The target was the broad specificity phosphatase PhoE from Sphingomonadaceae.

Target sequence: MATTLLLICIAATAPARHGGFAGSDEPLDEGGLRDAARTALNDRFRDSTFTSPALAAAETAGAMGITGRTEPALADIDHGRWSGRAFAQVHEDEPSAFSAWIADPLGGAPGGESMETARQRIGRWMDEIARHDGQACGITHPMIVRAALSHALCLPLSTTLAIDIAPLSHTVFSFSGRWRLQSLGLAGGLAGSGLPG

Starting minibinder: HDTLAELEAETEFQAVKVAPIFSMMGASRRTQRLGARMVREGAKLVGSKEEIKEVAMKVIAFVSEHGPESDEDDEEEDEEKLEEFLELIRQ

Predicted complex (target, then binder):
């Protein structure tokens, strides 16, 4: 018996010109909305789709024509007191703390969530999904996909920093007694697909 | 002090790490790629692991202030921004 789990990374949010720590209210930008609208979910996942509680995830789902259930385990990393703030502003206001975070982003922002905590919560949700045969889809965030890869493949979290998770990328896991990474790529990367662009 | 192999390893580590930092806020793939490229090219202009770490910090600051205004690909604009950044490193 087997479970297929697809994680879709949210589409692009407001232009990265000012870069920052995403808050839950950050919307998609115009390009992200356009790209999501061009991305179709394979019908095999239609009946079991979950979304991060973030606005960007709801907008990604909506643009893709998907109705999904809000799932807290898919939430982005909680950035604590830096949530919703631009990199430039945090760099200006707290240069030493920002430099320390860049040196070790896995430890998390001050007052926020570590990547280990995120890995544990996404891992618990993945294992619960795996208790049932079938197809599931989650719309989530780049670092949560990395956390899921760490859980599924028993990778050190630091190794996942070497894995590029693009907006709207598709990461497909299977579970049959253990988790396996089936594919990773852009839209259309489900079994037997070509290379993403 | 630092060997070529150590400099190359540090460059790749920093370039790889910059992309997830930008992706944490949902930055476009264009911005993520440009940032990593700036790290790799900027690192070629310096001679120590410590300087390579400083290049990565400067990339974060530069892209935050001067990065692409849209997520639509524009190779010419990206080359201009890359050269603009490299001039800062050469100083």
């Amino acid at each position: 018996m087997a479970t297929t789990l697809l994680l879709i990374c949210i589409a692009a949010t407001a232009p990265a010109r000012h870069g920052g720590f995403a808050g839950s209210d950050e919307p998609l930008d115009e390009g992200g909305l356009r790209d999501a609208a061009r991305t179709a979910l394979n019908d095999r996942f239609r009946d079991s789709t979950f979304t991060s509680p973030a606005l960007a995830a709801a907008e990604t789902a909506g643009a893709m024509g998907i109705t999904g259930r809000t799932e807290p385990a898919l939430a982005d990393i909680d950035h604590g007191r830096w949530s919703g703030r631009a990199f430039a502003q945090v760099h200006e206001d707290e240069p030493s703390a920002f430099s320390a975070w860049i040196a070790d982003p896995l430890g998390g922002a001050p007052g926020g969530e570590s990547m280990e905590t995120a890995r544990q919560r996404i891992g618990r949700w993945m294992d619960e999904i795996a208790r049932h045969d079938g197809q599931a889809c989650g719309i989530t965030h780049p670092m949560i996909v990395r956390a899921a890869l760490s859980h599924a493949l028993c990778l050190p979290l630091s190794t996942t920093l070497a894995i590029d998770i693009a907006p709207l990328s598709h990461t497909v896991f299977s579970f049959s007694g253990r988790w396996r990474l089936q594919s990773l790529g852009l839209a259309g990367g489900l079994a037997g697909s070509g290379l993403p662009g | 002090h630092d060997t070529l192999a150590e400099l190359e390893a540090e460059t790749e580590f920093q370039a790889v790490k910059v992309a997830p930092i930008f992706s944490m806020m949902g930055a476009s793939r264009r911005t993520q790629r440009l940032g990593a490229r700036m790290v790799r090219e900027g690192a070629k202009l310096v001679g120590s692991k410590e300087e390579i770490k400083e290049v990565a910090m400067k990339v974060i600051a530069f892209v935050s202030e001067h990065g692409p205004e849209s997520d639509e690909d524009d190779e010419e604009e990206d080359e201009e921004k890359l050269e603009e950044f490299l001039e800062l490193i050469r100083q």

All structures and outcomes here were computed, and none was confirmed by experiment.

## Round 1: G26P

The binder's G26, in the loop after helix 1, made a backbone hydrogen bond to the target's T13. If I had to sum up the prediction for G26P, it would be far worse. The binder could no longer be placed reliably on the target, and the starting design remained the parent sequence. Proline restricts the backbone and lacks an amide hydrogen, either of which may have upset this loop.

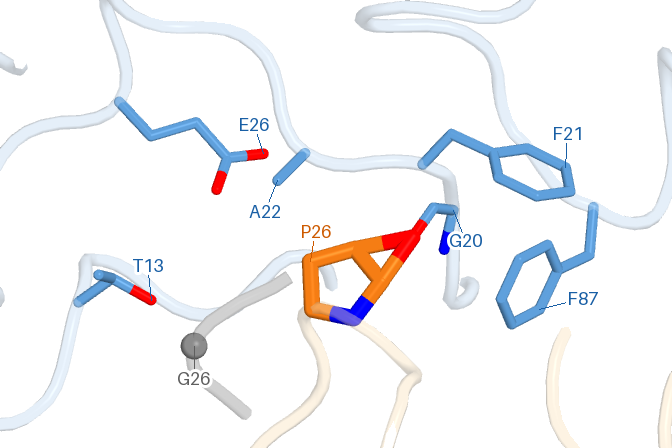
G26P near target residues T13, G20, F21 and F87, with the old residue in gray, the new one in orange and the target's in blue. These views use one predicted model apiece and draw its polar contacts as dashes; the text counts only contacts that most of the models share.

## Round 2: M57Q

M57, on binder helix 3, lay against the target's F98 and I102. I flagged M57Q as tighter than the parent sequence in the prediction, and it was carried forward. The glutamine kept the I102 contact and both touched and hydrogen-bonded to the target's S99. An amide with about the reach of methionine probably suited this partly polar spot, though contacts elsewhere also shifted, with the binder's A61 now meeting the target's H91.

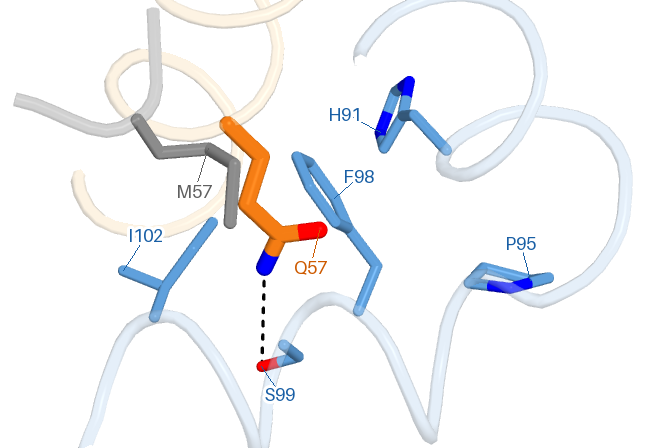
M57Q with target residues H91, F98, S99 and I102.

## Round 3: P20E

P20 sat within binder helix 1 and rested on the target's L161. On this target, P20E was a predicted improvement, and it joined M57Q in the parent sequence. The glutamate only grazed L161, while the binder's M25 gained a contact with the target's F21. I suspect the benefit came from relieving the helix of a proline more than from adding a charge.

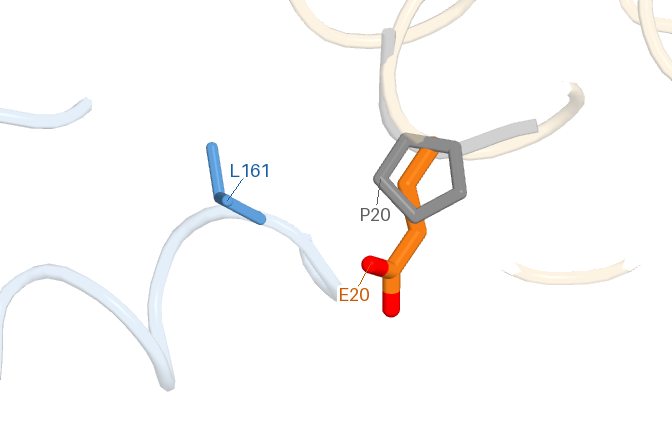
P20E beside the target's L161.

## Round 4: M25Q

M25, at the end of binder helix 1, nestled against the target's F21 and F87. In a word, the computed effect of M25Q was neutral, and the methionine stayed. Glutamine held on to F87 but lost F21, which suggests that the F21 contact was not essential.

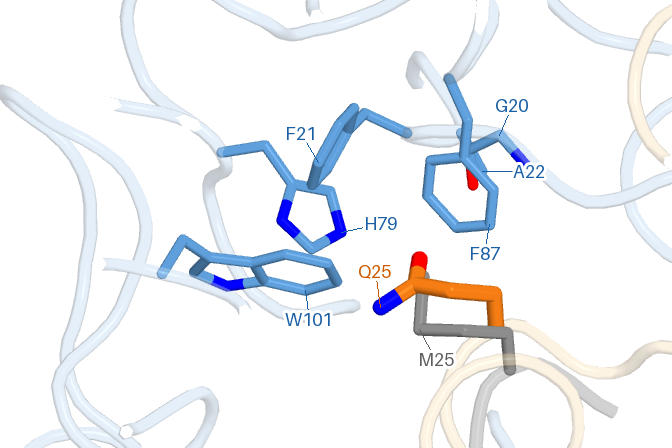
M25Q among target residues F21, H79, F87 and W101.

## Round 5: G26V

In the current parent sequence, the loop residue G26 only brushed the target's A16, P142 and P167. G26V was modelled as probably indistinguishable from that parent and was not kept. Valine settled against the target's P142, A166 and P167, but the binder's I21 and F22 both came away from the target's F87, so gains and losses may have cancelled. Since a side chain was tolerated here, the earlier trouble was plausibly particular to proline.

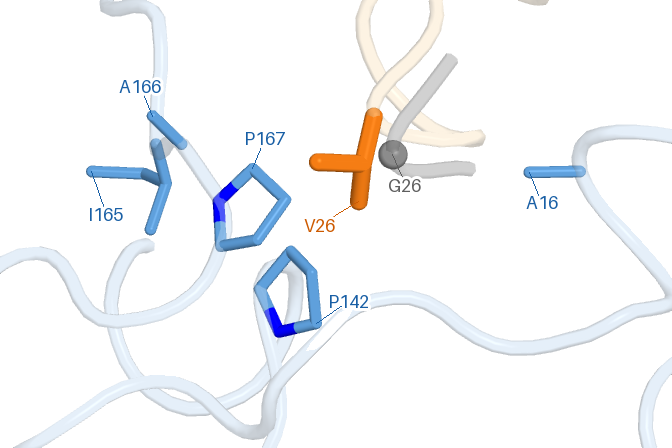
G26V with target residues A16, P142, A166 and P167.

## Round 6: I21W

I21, on binder helix 1, fitted against a hydrophobic patch formed by the target's F87, W101 and I102. The prediction for I21W was a large impairment, so isoleucine was retained. No dependable arrangement of the complex emerged, leaving no new contacts to inspect. My inference is that the indole was too bulky for a space that suited isoleucine.

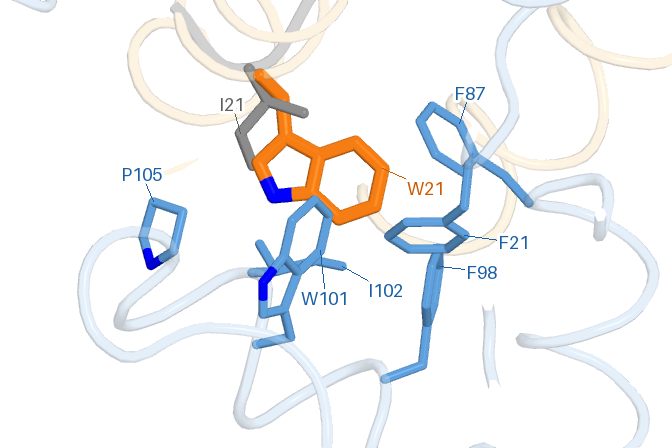
I21W among target residues F87, F98, W101, I102 and P105.

## Round 7: R29H

R29, on binder helix 2, formed a salt bridge with the target's D164. My one word for the modelled effect of R29H would be neutral, and the parent sequence stood. Histidine lay against D164 and hydrogen-bonded to it, so either one polar contact replaced another or neither mattered much.

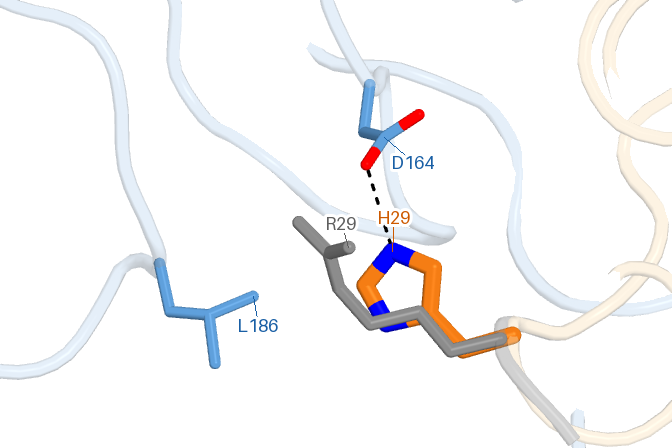
R29H near the target's D164 and L186.

## Round 8: E83Q

E83, on binder helix 4, had no persistent contact with the target. I marked E83Q as probably level with the parent sequence in predicted binding, and it was left behind. The glutamine found no partner either, and the lost charge was presumably too remote to matter.

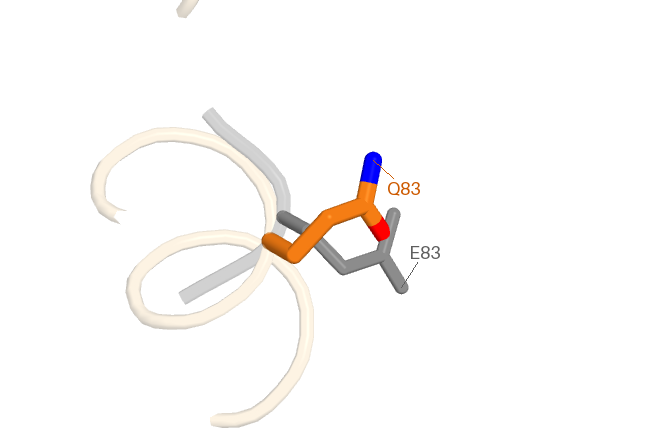
E83Q on the binder, with no target residue near enough to be drawn.

## Round 9: A27Y

A27, in the loop between binder helices 1 and 2, shared a backbone-to-backbone hydrogen bond with the target's A16. A27Y came out of the computation as a probable wash and was not adopted. Tyrosine hydrogen-bonded to the backbone of the target's G20 and leaned on its F87, while the binder's I21 and F22 lost their hold on that same ring. It seems to have traded one way of covering F87 for another.

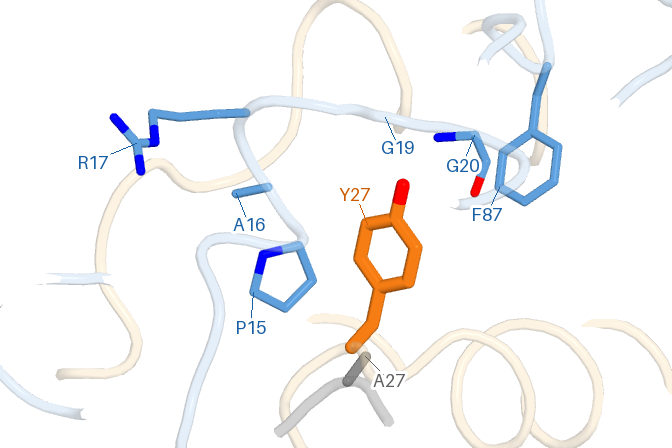
A27Y with target residues A16, G19, G20 and F87.

## Round 10: Q32M

Q32, on binder helix 2, made only glancing contact with the target's D164. Summed up in a word, the prediction for Q32M was neutral, so glutamine remained. Methionine skimmed D164 just as lightly, apparently finding no hydrophobic surface to bury itself against.

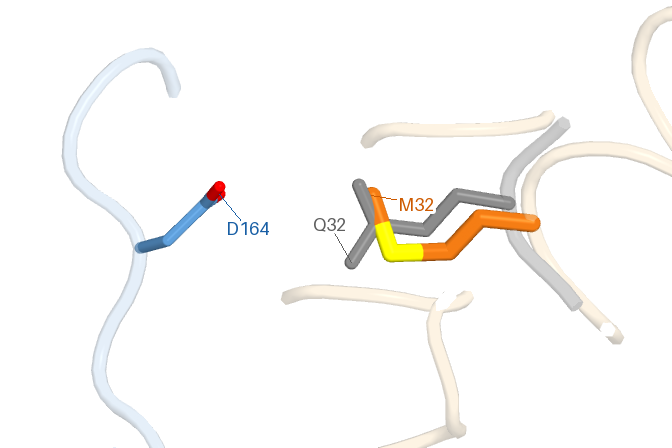
Q32M beside the target's D164.

## Round 11: A61F

A61, on binder helix 3, tucked against the target's A88 and H91. I flagged A61F as looser than the parent sequence in the model, and it was dropped. The phenylalanine kept both contacts and also reached the target's F87 and F98. However, the binder's Q57 lost its packing against the target's S99 and I102, and the binder's S64 left F87. The ring probably propped helix 3 away from a surface that alanine let it approach closely.

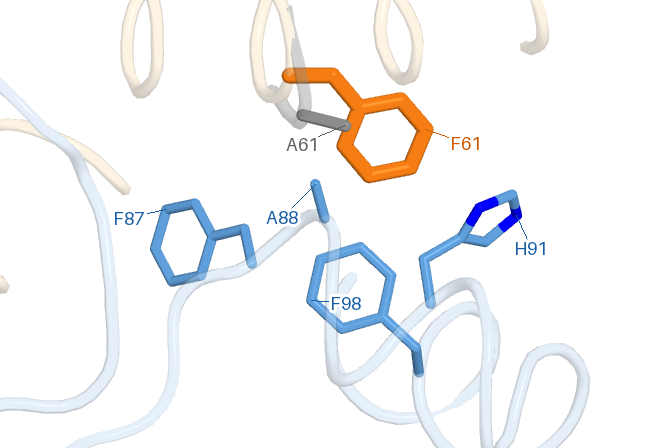
A61F among target residues F87, A88, H91 and F98.

## Round 12: G47S

G47, in the loop before binder helix 3, made no lasting contact with the target. For predicted binding, G47S was a probable wash, and glycine stayed. Serine did not engage the target either, and the few contacts that shifted along binder helix 1 seemed to amount to little.

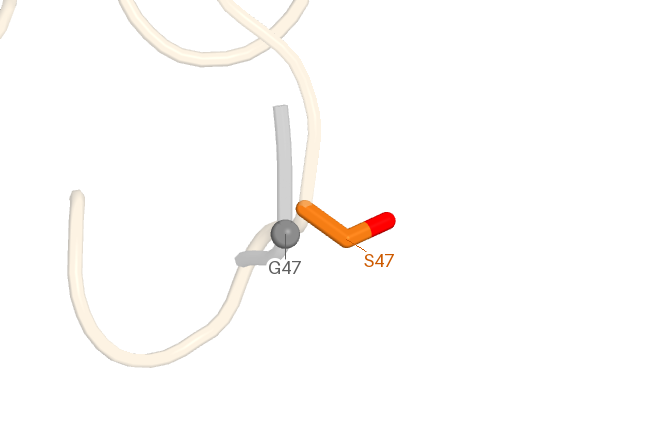
G47S on the binder, with no target residue within drawing range.

## Round 13: R29E

This change reversed the charge of R29, the helix 2 residue paired with the target's D164. If I had to give the computed result of R29E one word, it would be neutral, and the parent sequence kept its arginine. Glutamate made no stable contact with the target. Taken with R29H, this suggests that the salt bridge contributed little, as is common for ion pairs exposed to water.

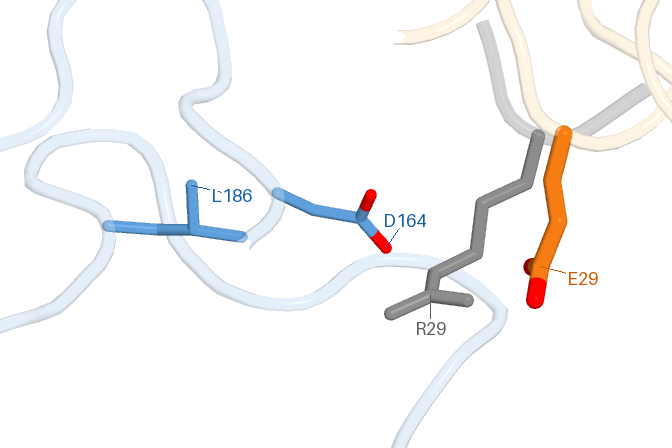
R29E near the target's D164 and L186.

## Round 14: I60L

I60, on binder helix 3, pressed against the target's F87, F98 and I102. I flagged I60L as far tighter than the parent sequence by prediction, and it was carried forward. Leucine touched the same residues, while on binder helix 1, K17 gained the target's I102 and I21 its P105. Those gains also appeared with the neutral G47S, so the contacts alone do not explain the result. Leucine branches farther from the backbone and favors helices more than isoleucine does, which may have improved the fit.

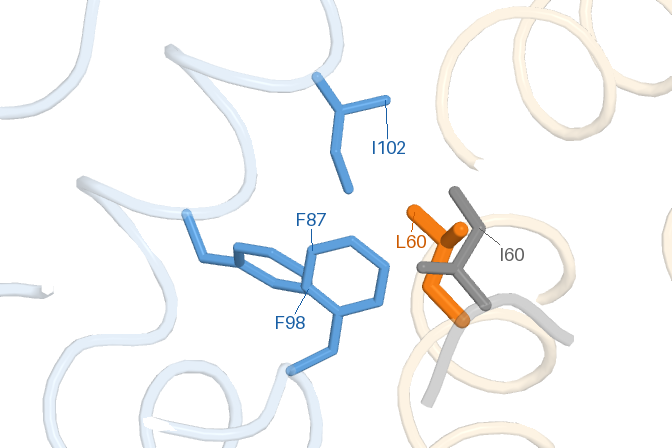
I60L against the target's F87, F98 and I102.

## Round 15: V63I

V63, on binder helix 3, scarcely reached the target's H18. Against the new parent sequence, V63I was a predicted wash and was not taken up. Isoleucine made the same faint contact, so its extra carbon probably buried little.

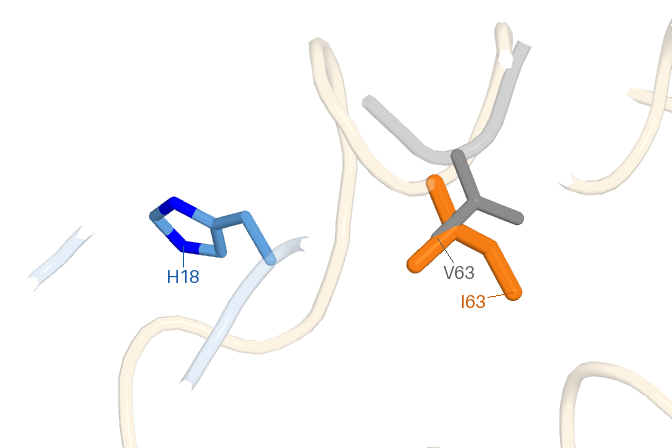
V63I beside the target's H18.

## The final design

The best design overall carried P20E+M57Q+I60L. It ranked far above the start, and its interface was predicted with confidence.

Final sequence: HDTLAELEAETEFQAVKVAEIFSMMGASRRTQRLGARMVREGAKLVGSKEEIKEVAQKVLAFVSEHGPESDEDDEEEDEEKLEEFLELIRQ

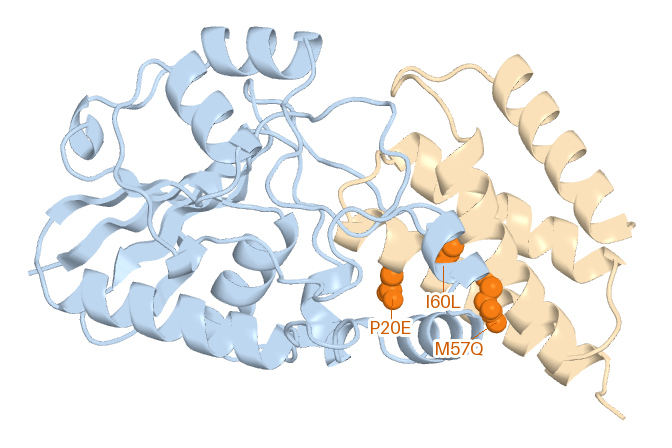
The whole final complex, with the target in pale blue, the binder in pale orange and the side chains of P20E+M57Q+I60L as orange spheres.

The predictions favored a binder that covered the target's hydrophobic patch around F87, F98, W101 and I102 with medium-sized nonpolar side chains from helices 1 and 3. Isoleucine at binder position 21 and leucine at 60 lay at the center, flanked by F22, M24 and M25, although 25 also tolerated glutamine. Around them, the binder's Q57 hydrogen-bonded to the target's S99, and its K17 and S23, neither of them varied, to the target's A103 backbone and R146 respectively. Position 20 did better with glutamate than with proline, and position 61 with a small side chain.

The predictions argued against proline at binder positions 20 and 26 and against large aromatics at 21 and 61. The changes tried at 27, 29, 32, 47, 63 and 83 made little difference, even when a salt bridge was lost. Fit on the hydrophobic patch appeared to matter more than extra contacts at its edge.